Designing a minibinder against a Streptomyces thioesterase domain-containing protein

Target sequence: MAPSETSETSETSETSETAALNPAAPLAAMPFAAQLGIELHEAAPDRAVGSLAWSPEVCTAGGVIHGGALMALADSVGAVCAYLNLPKGAGTSTVESKTNFLRGVASGRVHAAARPLHVGGTLIVVQTDLRDDKDRLVGQTTQTQIVLAAKGGATS

Starting binder: GSYDQFDRTINMIIWLVANQLEGKDLESPEAREAFNELLEFYDAISDGRADTLDDEEMLRVFERMLRILERRGGEYARPIRNLRRLIRYLRSR

Here is the predicted structure of the unmutated complex.
Amino acid sequence: MAPSETSETSETSETSETAALNPAAPLAAMPFAAQLGIELHEAAPDRAVGSLAWSPEVCTAGGVIHGGALMALADSVGAVCAYLNLPKGAGTSTVESKTNFLRGVASGRVHAAARPLHVGGTLIVVQTDLRDDKDRLVGQTTQTQIVLAAKGGATS
Amino acid sequence: GSYDQFDRTINMIIWLVANQLEGKDLESPEAREAFNELLEFYDAISDGRADTLDDEEMLRVFERMLRILERRGGEYARPIRNLRRLIRYLRSR
């Protein structure tokens, strides 16, 4: 049930009661991503999109976004994409993730766009492009997710 | 068992729309009602009860919400885009 804000002008903002969507929501299940301020903007089996703002808290000493934060952004958005490709009842874990860091980001936001490279019964491989506000490629992650059967382990 | 890949995708997009509308002033009773119905669909699908929902009824609610947001314009661009995707995806079934 969504809360109505009370003013008769009726904002639906409130939330403490209704803005907190069910824990099955992807970012609610990713506390680290939420803690970093990662935002999800689009989600579908063929594409997930998110972003992360530059802030002093996520930077290297040199003032660019830390590679680990870029990896967390890609991992989170890539996991959403993988999740939407899972068979019914299956789970997933990341087996491998590799990021190439191609350009530093010293302001604005980094935008992640994830897409599947391979969707199989045992493995899903997702590639996530990281771009700055000028649409320049700043990094690229490829990650392999194992498909975990609901009962009895992997089906491969 | 309901909650397959299609259900997950629909529910994720509903979640995005609801989250993007959080805190926005949906002044009309019509808008508030549509938003509440959207959340009821989210809850039902999340609970594995997607098979109790009627696609045409869901489409009517989503299309009503879309019309309301389009009249308000620019600040709703993101939820409008996701709602259009939701409608298209549901119709693809």
């Amino acid at each position: 049930m969504a809360p109505s804000e009370t003013s008769e002008t009726s904002e639906t903002s409130e939330t403490s009661e209704t803005a907190a969507l069910n824990p099955a929501a992807p970012l609610a299940a990713m506390p680290f991503a939420a803690q970093l301020g990662i935002e999800l903007h689009e989600a579908a089996p063929d594409r997930a999109v998110g972003s992360l703002a530059w802030s002093p808290e996520v930077c290297t000493a040199g003032g660019v976004i830390h590679g680990g934060a870029l990896m967390a952004l890609a991992d989170s958005v890539g996991a959403v994409c993988a999740y939407l490709n899972l068979p019914k009842g299956a789970g997933t874990s990341t087996v491998e993730s590799k990021t190439n860091f191609l350009r530093g980001v010293a302001s604005g936001r980094v935008h992640a766009a994830a897409r599947p490279l391979h969707v199989g019964g045992t493995l899903i491989v997702v590639q996530t492009d990281l771009r700055d506000d000028k649409d320049r490629l700043v990094g690229q992650t490829t990650q392999t997710q194992i498909v975990l059967a609901a009962k009895g382990g992997a089906t491969s | 068992g309901s909650y397959d890949q299609f259900d997950r995708t629909i529910n994720m997009i509903i979640w995005l729309v609801a989250n993007q509308l959080e805190g926005k002033d949906l002044e009309s009773p019509e808008a508030r009602e549509a938003f509440n119905e959207l959340l009821e669909f989210y809850d039902a699908i999340s609970d594995g009860r997607a098979d109790t929902l009627d696609d045409e009824e869901m489409l009517r609610v989503f299309e009503r919400m879309l019309r309301i947001l389009e009249r308000r314009g620019g600040e709703y661009a993101r939820p409008i885009r996701n709602l259009r995707r939701l409608i298209r995806y549901l119709r693809s079934r």

All structures here are computer models, and every effect on binding is predicted from them rather than measured.

1. Problem: How do S2A, L16A and Q20E together affect the starting binder, our first parent? Solution: Predicted affinity is much lower, and the mutant has no reliable pose. In the parent, Leu16 of helix 1 lies against the target's strand from Leu40 to Ala43, Gln20 grazes Leu40 and His41, and Ser2 makes no lasting contact. Alanine probably leaves the strand poorly covered, though the replacements are not tested separately.

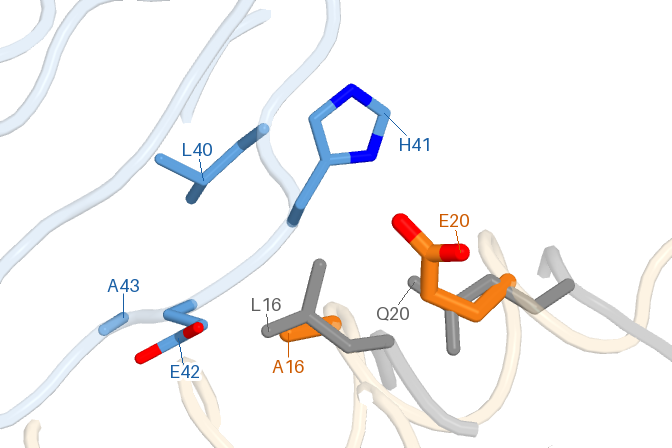
L16A and Q20E beside target Leu40 to Ala43, with old side chains gray, new ones orange and target residues blue. In every panel, a dashed line is a polar contact in that particular model; only those that persist from model to model count as bonds in the text.

2. Problem: What follows from R8M, E27V and N82D? Solution: A large loss is predicted, with no dependable pose. The parent's Arg8, in helix 1, hydrogen-bonds to the backbone of target Tyr83 and Leu86, while Asn82, in helix 4, bonds to that of His41. Methionine and aspartate lack their hydrogen-bond donors, a plausible cause. Binder Glu27 has no steady contact.

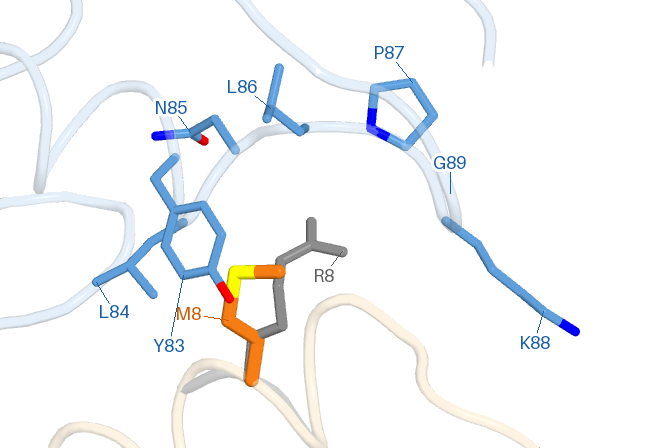
R8M, overlaid on the parent's pose, near target Tyr83 to Gly89.

3. Problem: Where does a mutant with M12F, Q20N and E27D rank? Solution: It ranks far lower and cannot be placed with confidence. The parent's Met12, in helix 1, nestles among target Pro26, Ala43, Tyr83 and Leu84. A rigid ring may fit this hydrophobic pocket less well than flexible methionine. The accompanying replacements shorten binder residues with little or no contact.

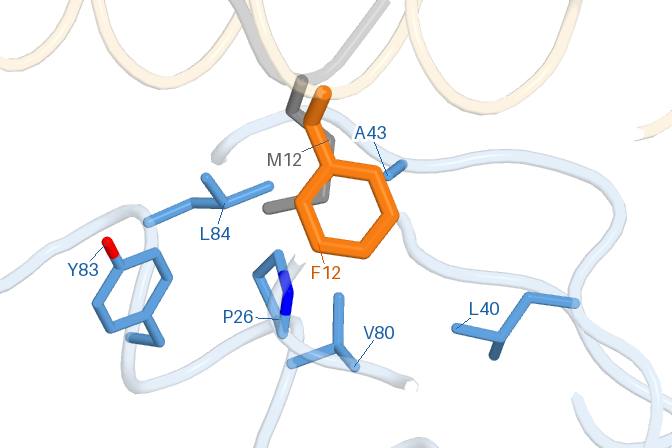
M12F among target Pro26, Leu40, Ala43, Val80, Tyr83 and Leu84.

4. Problem: What do L39M and Y42H do in helix 2? Solution: They are predicted to be neutral, so the parent stays. Binder Leu39 brushes target Thr18 and Leu21, and Tyr42 rests on Leu21 and Asn22. Neither new residue keeps a steady contact, and as the pose shifts, binder Trp15 leaves Leu21. These contacts seem dispensable at this stage.

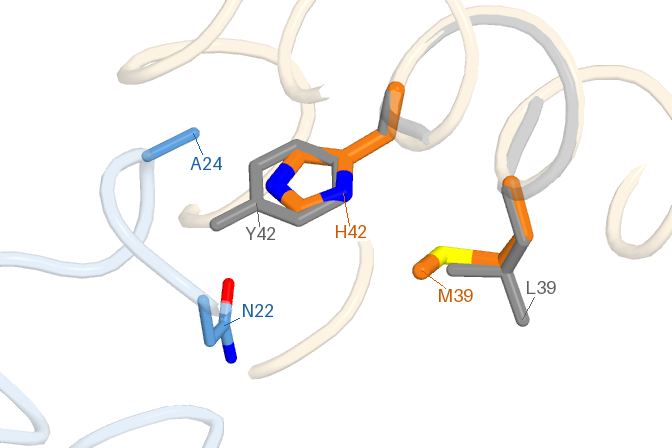
Y42H and L39M near target Asn22 and Ala24, with the parent overlaid on the new pose.

5. Problem: How does the binder respond to L16E with E22M? Solution: The pair is predicted to be strongly deleterious, and no trustworthy pose emerges. Glutamate puts a charge where the parent's Leu16 packs against the target strand, and burying a charge is usually costly. Binder Glu22, in a loop, also touches target Ala19, so either replacement could contribute.

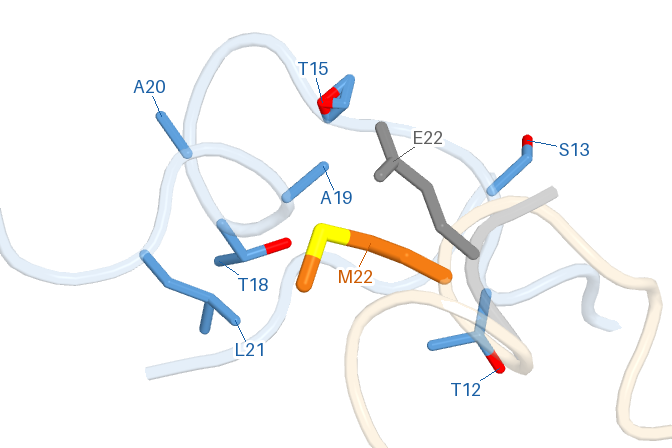
E22M, overlaid on the parent's pose, near target Thr18 to Leu21.

6. Problem: What happens when helix 1 carries M12V and W15F? Solution: Predicted affinity is lower. Of Met12's target partners, valine retains only Leu84. Trp15 lies on target Leu21, Ala25 and Leu27, whereas phenylalanine meets Ala25 and Ala28. The pose moves, and binder Leu16 loses its packing on His41. The smaller side chains appear to fill this hydrophobic surface less completely.

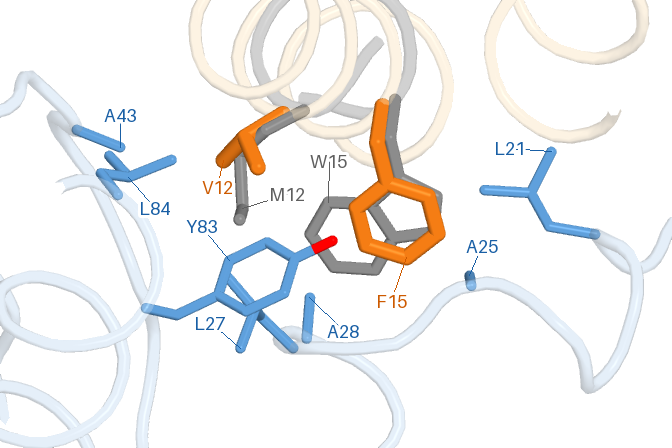
M12V and W15F with target Leu21, Ala25, Leu27, Ala28, Ala43, Tyr83 and Leu84.

7. Problem: Do R32Y and R81K change the ranking? Solution: The mutant ranks about level with the parent and is not kept. In helix 4, Arg81 only skims target Glu42, while lysine packs against it and forms a salt bridge. Binder position 32 makes no steady contact either way. The pose shifts, and binder Trp15 trades target Leu21 for Pro26. A new salt bridge thus need not bring a predicted gain.

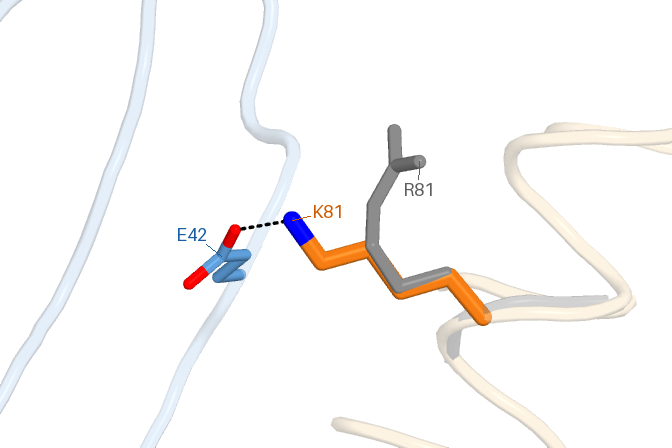
R81K beside target Glu42, with the parent overlaid on the new pose.

8. Problem: What is the effect of D4A, M12Y and L16M? Solution: They are predicted to be very harmful, leaving the pose uncertain. Binder Asp4 merely brushes target Lys88, but Met12 and Leu16 are central. Tyrosine may crowd the pocket, as suspected for phenylalanine, and methionine may not match leucine's branched shape on the strand.

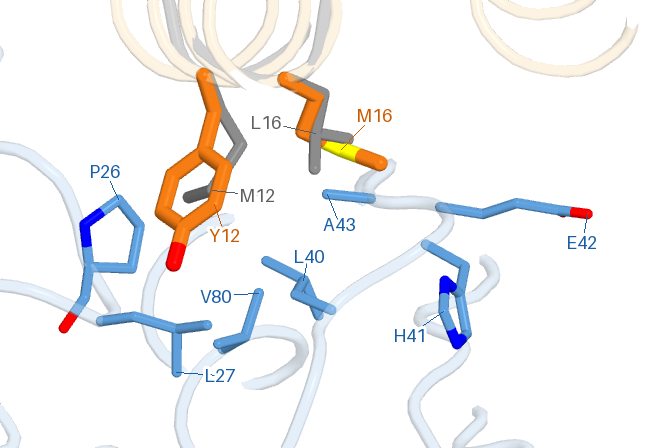
M12Y and L16M, overlaid on the parent's pose, near target Pro26, Leu27, Leu40 to Ala43 and Val80.

9. Problem: How does the mutant with T9G and L26N fare? Solution: It ranks lower, without a convincing pose. The parent's Thr9 sits against target Pro45, and glycine both removes that side chain and tends to loosen a helix. Binder Leu26, in a loop, has no steady target contact, so any effect there is probably indirect.

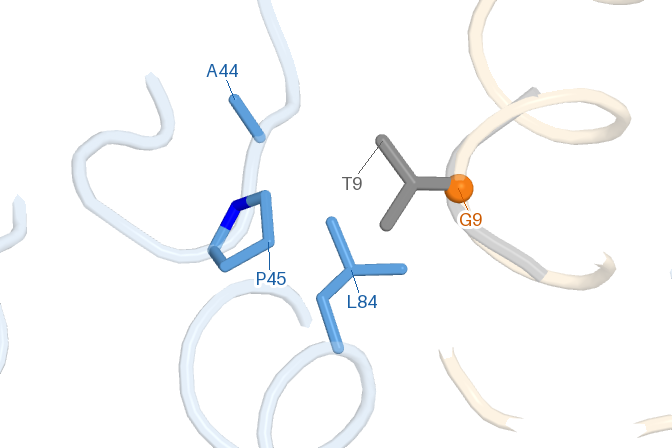
T9G, overlaid on the parent's pose, near target Ala44, Pro45 and Leu84.

10. Problem: What comes of combining L16M, K24G and D25N? Solution: Predicted affinity is far lower, and the model settles on no clear pose. Of these binder positions, only Leu16 has steady target contacts, which suggests that the strand needs leucine's shape as well as its hydrophobicity. The replacements at 24 and 25 could also disturb the binder's loop.

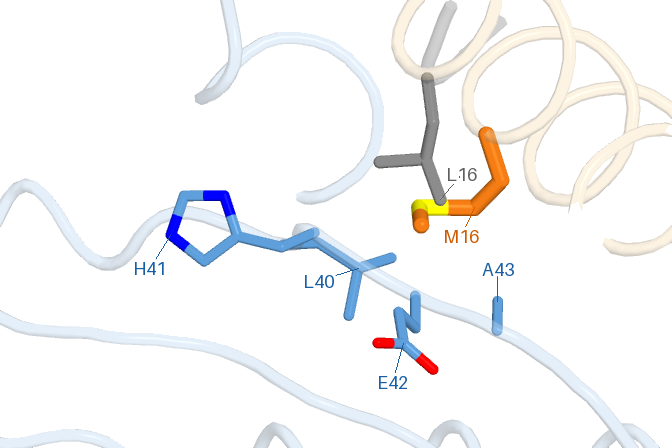
L16M against target Leu40, His41, Glu42 and Ala43.

11. Problem: What is predicted for R8Y with R78E? Solution: The result is a large predicted loss and no secure pose. Tyrosine cannot reproduce arginine's array of donors toward the backbone of target Tyr83 and Leu86. In helix 4, Arg78 packs on target His41, and glutamate there brings negative charge toward neighboring Glu42. Either could explain the loss.

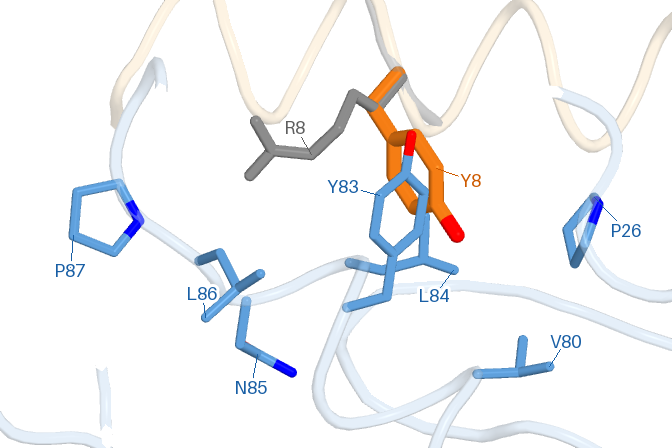
R8Y, overlaid on the parent's pose, near target Pro26, Val80 and Tyr83 to Pro87.

12. Problem: How do M12D, E22N and D43I compare with the parent? Solution: Together they are predicted to be highly deleterious, with the pose unresolved. Aspartate is short and charged, a poor match for Met12's hydrophobic pocket, and is the likeliest cause. The binder also gives up Glu22, which touches target Ala19, and Asp43, which has no steady partner.

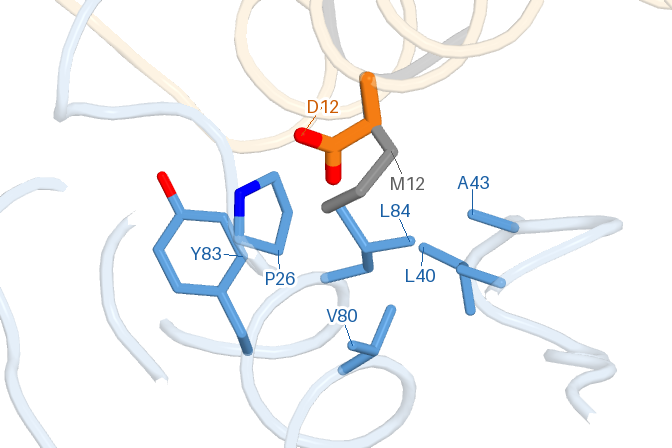
M12D, overlaid on the parent's pose, among target Pro26, Leu40, Ala43, Val80, Tyr83 and Leu84.

13. Problem: What do the loop replacements E22L and L26R bring? Solution: The mutant ranks much lower and lacks a credible pose. Between them, the original residues have only Glu22's contact with target Ala19, which hardly explains so large a drop. The binder's loop may depend on them for its shape.

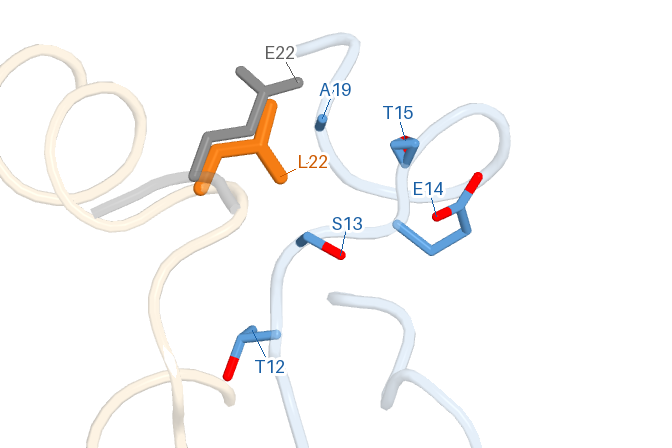
E22L, overlaid on the parent's pose, near target Thr12 to Thr15 and Ala19.

14. Problem: What happens with G1S, N19K and F35Y? Solution: Predicted affinity is much higher, and this mutant becomes the parent. In helix 1, Lys19 packs on target Leu21, which asparagine only grazed. Tyr35, in helix 2, now lightly touches Leu21 too, while Ser1 brushes target Lys88 as glycine did. The pose shifts: binder Met12 and Trp15 gain target Ala24, and Trp15 hydrogen-bonds to the backbone of Asn22. Closer engagement of this target segment may explain the gain, but no single replacement can be credited.

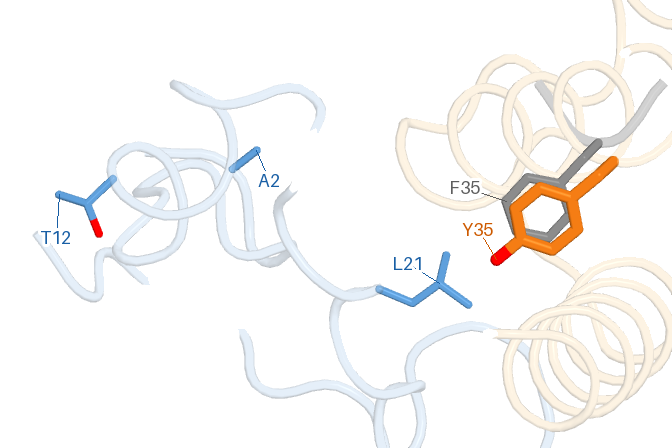
F35Y with target Ala2, Thr12 and Leu21.

15. Problem: How does this parent respond to Y42F, N82A and R85Q? Solution: The set is predicted to be severely harmful, and no reliable pose remains. In the parent, Tyr42 and Asn82 hydrogen-bond to the backbone of target Asn22 and His41 respectively. Arg85, in helix 4, forms a salt bridge with target Glu42, despite the like charge of target Arg47 nearby. The replacements remove the groups behind these bonds. Since Y42H was tolerated in the earlier parent, helix 4 may matter more.

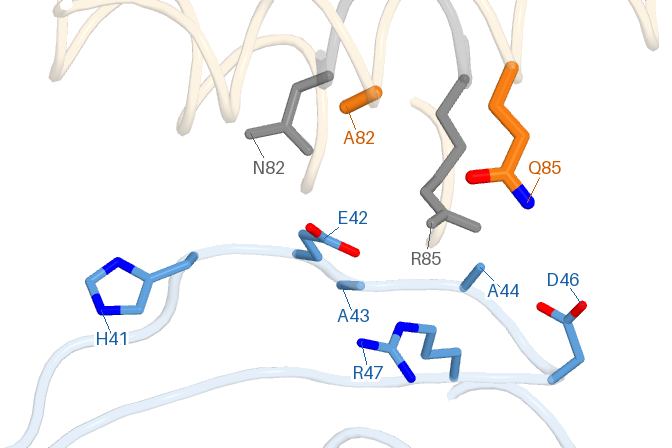
R85Q and N82A, overlaid on the parent's pose, near target His41 to Ala44, Asp46 and Arg47.

16. Problem: What do Y3M and D43A do? Solution: They are predicted to be beneficial and are carried forward. Near the binder's N-terminus, Met3 skims target Tyr83 and Lys88, as tyrosine did, and also Gly89. Binder position 43 still has no steady contact, but its neighbor Tyr42 gains a hydrogen bond to the backbone of target Ala24. Alanine may steady helix 2, though the pair's effects cannot be separated.

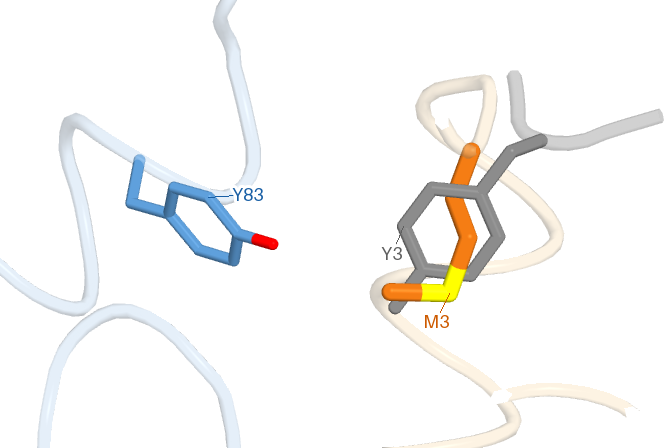
Y3M beside target Tyr83.

The best design carries G1S, Y3M, N19K, F35Y and D43A, ranks far higher than the start, and has a confidently modelled interface.

Final binder: SSMDQFDRTINMIIWLVAKQLEGKDLESPEAREAYNELLEFYAAISDGRADTLDDEEMLRVFERMLRILERRGGEYARPIRNLRRLIRYLRSR

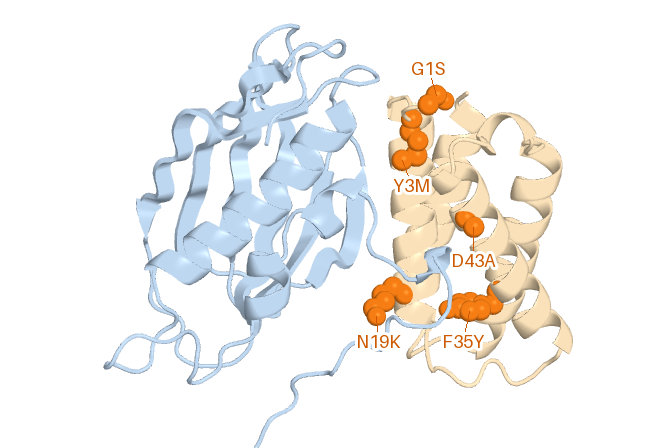
The final complex, with the target pale blue, the binder pale orange and side chains that differ from the start as orange spheres.

The predictions favor a hydrophobic face on the binder's helix 1. Flexible Met12 sits among target Ala24, Leu40, Ala43 and Tyr83, broad Trp15 covers Leu21, Pro23 and Leu27, and branched Leu16 lies along Leu40 to Ala43. Binder Thr9 adds packing on target Pro45.

Around this core, they favor hydrogen-bond donors facing the target's backbone: binder Arg8 to Tyr83, Leu86 and Pro87, Gln5 to Leu84, Trp15 and Tyr42 to Asn22, Tyr42 also to Ala24, and Gln20 and Asn82 to His41. Helix 4 supplies positive side chains, with Arg78 on target His41 and Arg81 and Arg85 paired with Glu42.

Because replacements always came in groups, the cautions are inferences. The predictions disfavor shrinking or charging binder positions 12 and 16, an aromatic ring at 12, methionine at 16, glycine at 9, removing the donors at 8 and 82, and replacing loop residues Glu22 and Leu26. The predicted gains came from mutants that kept the core and changed its edges.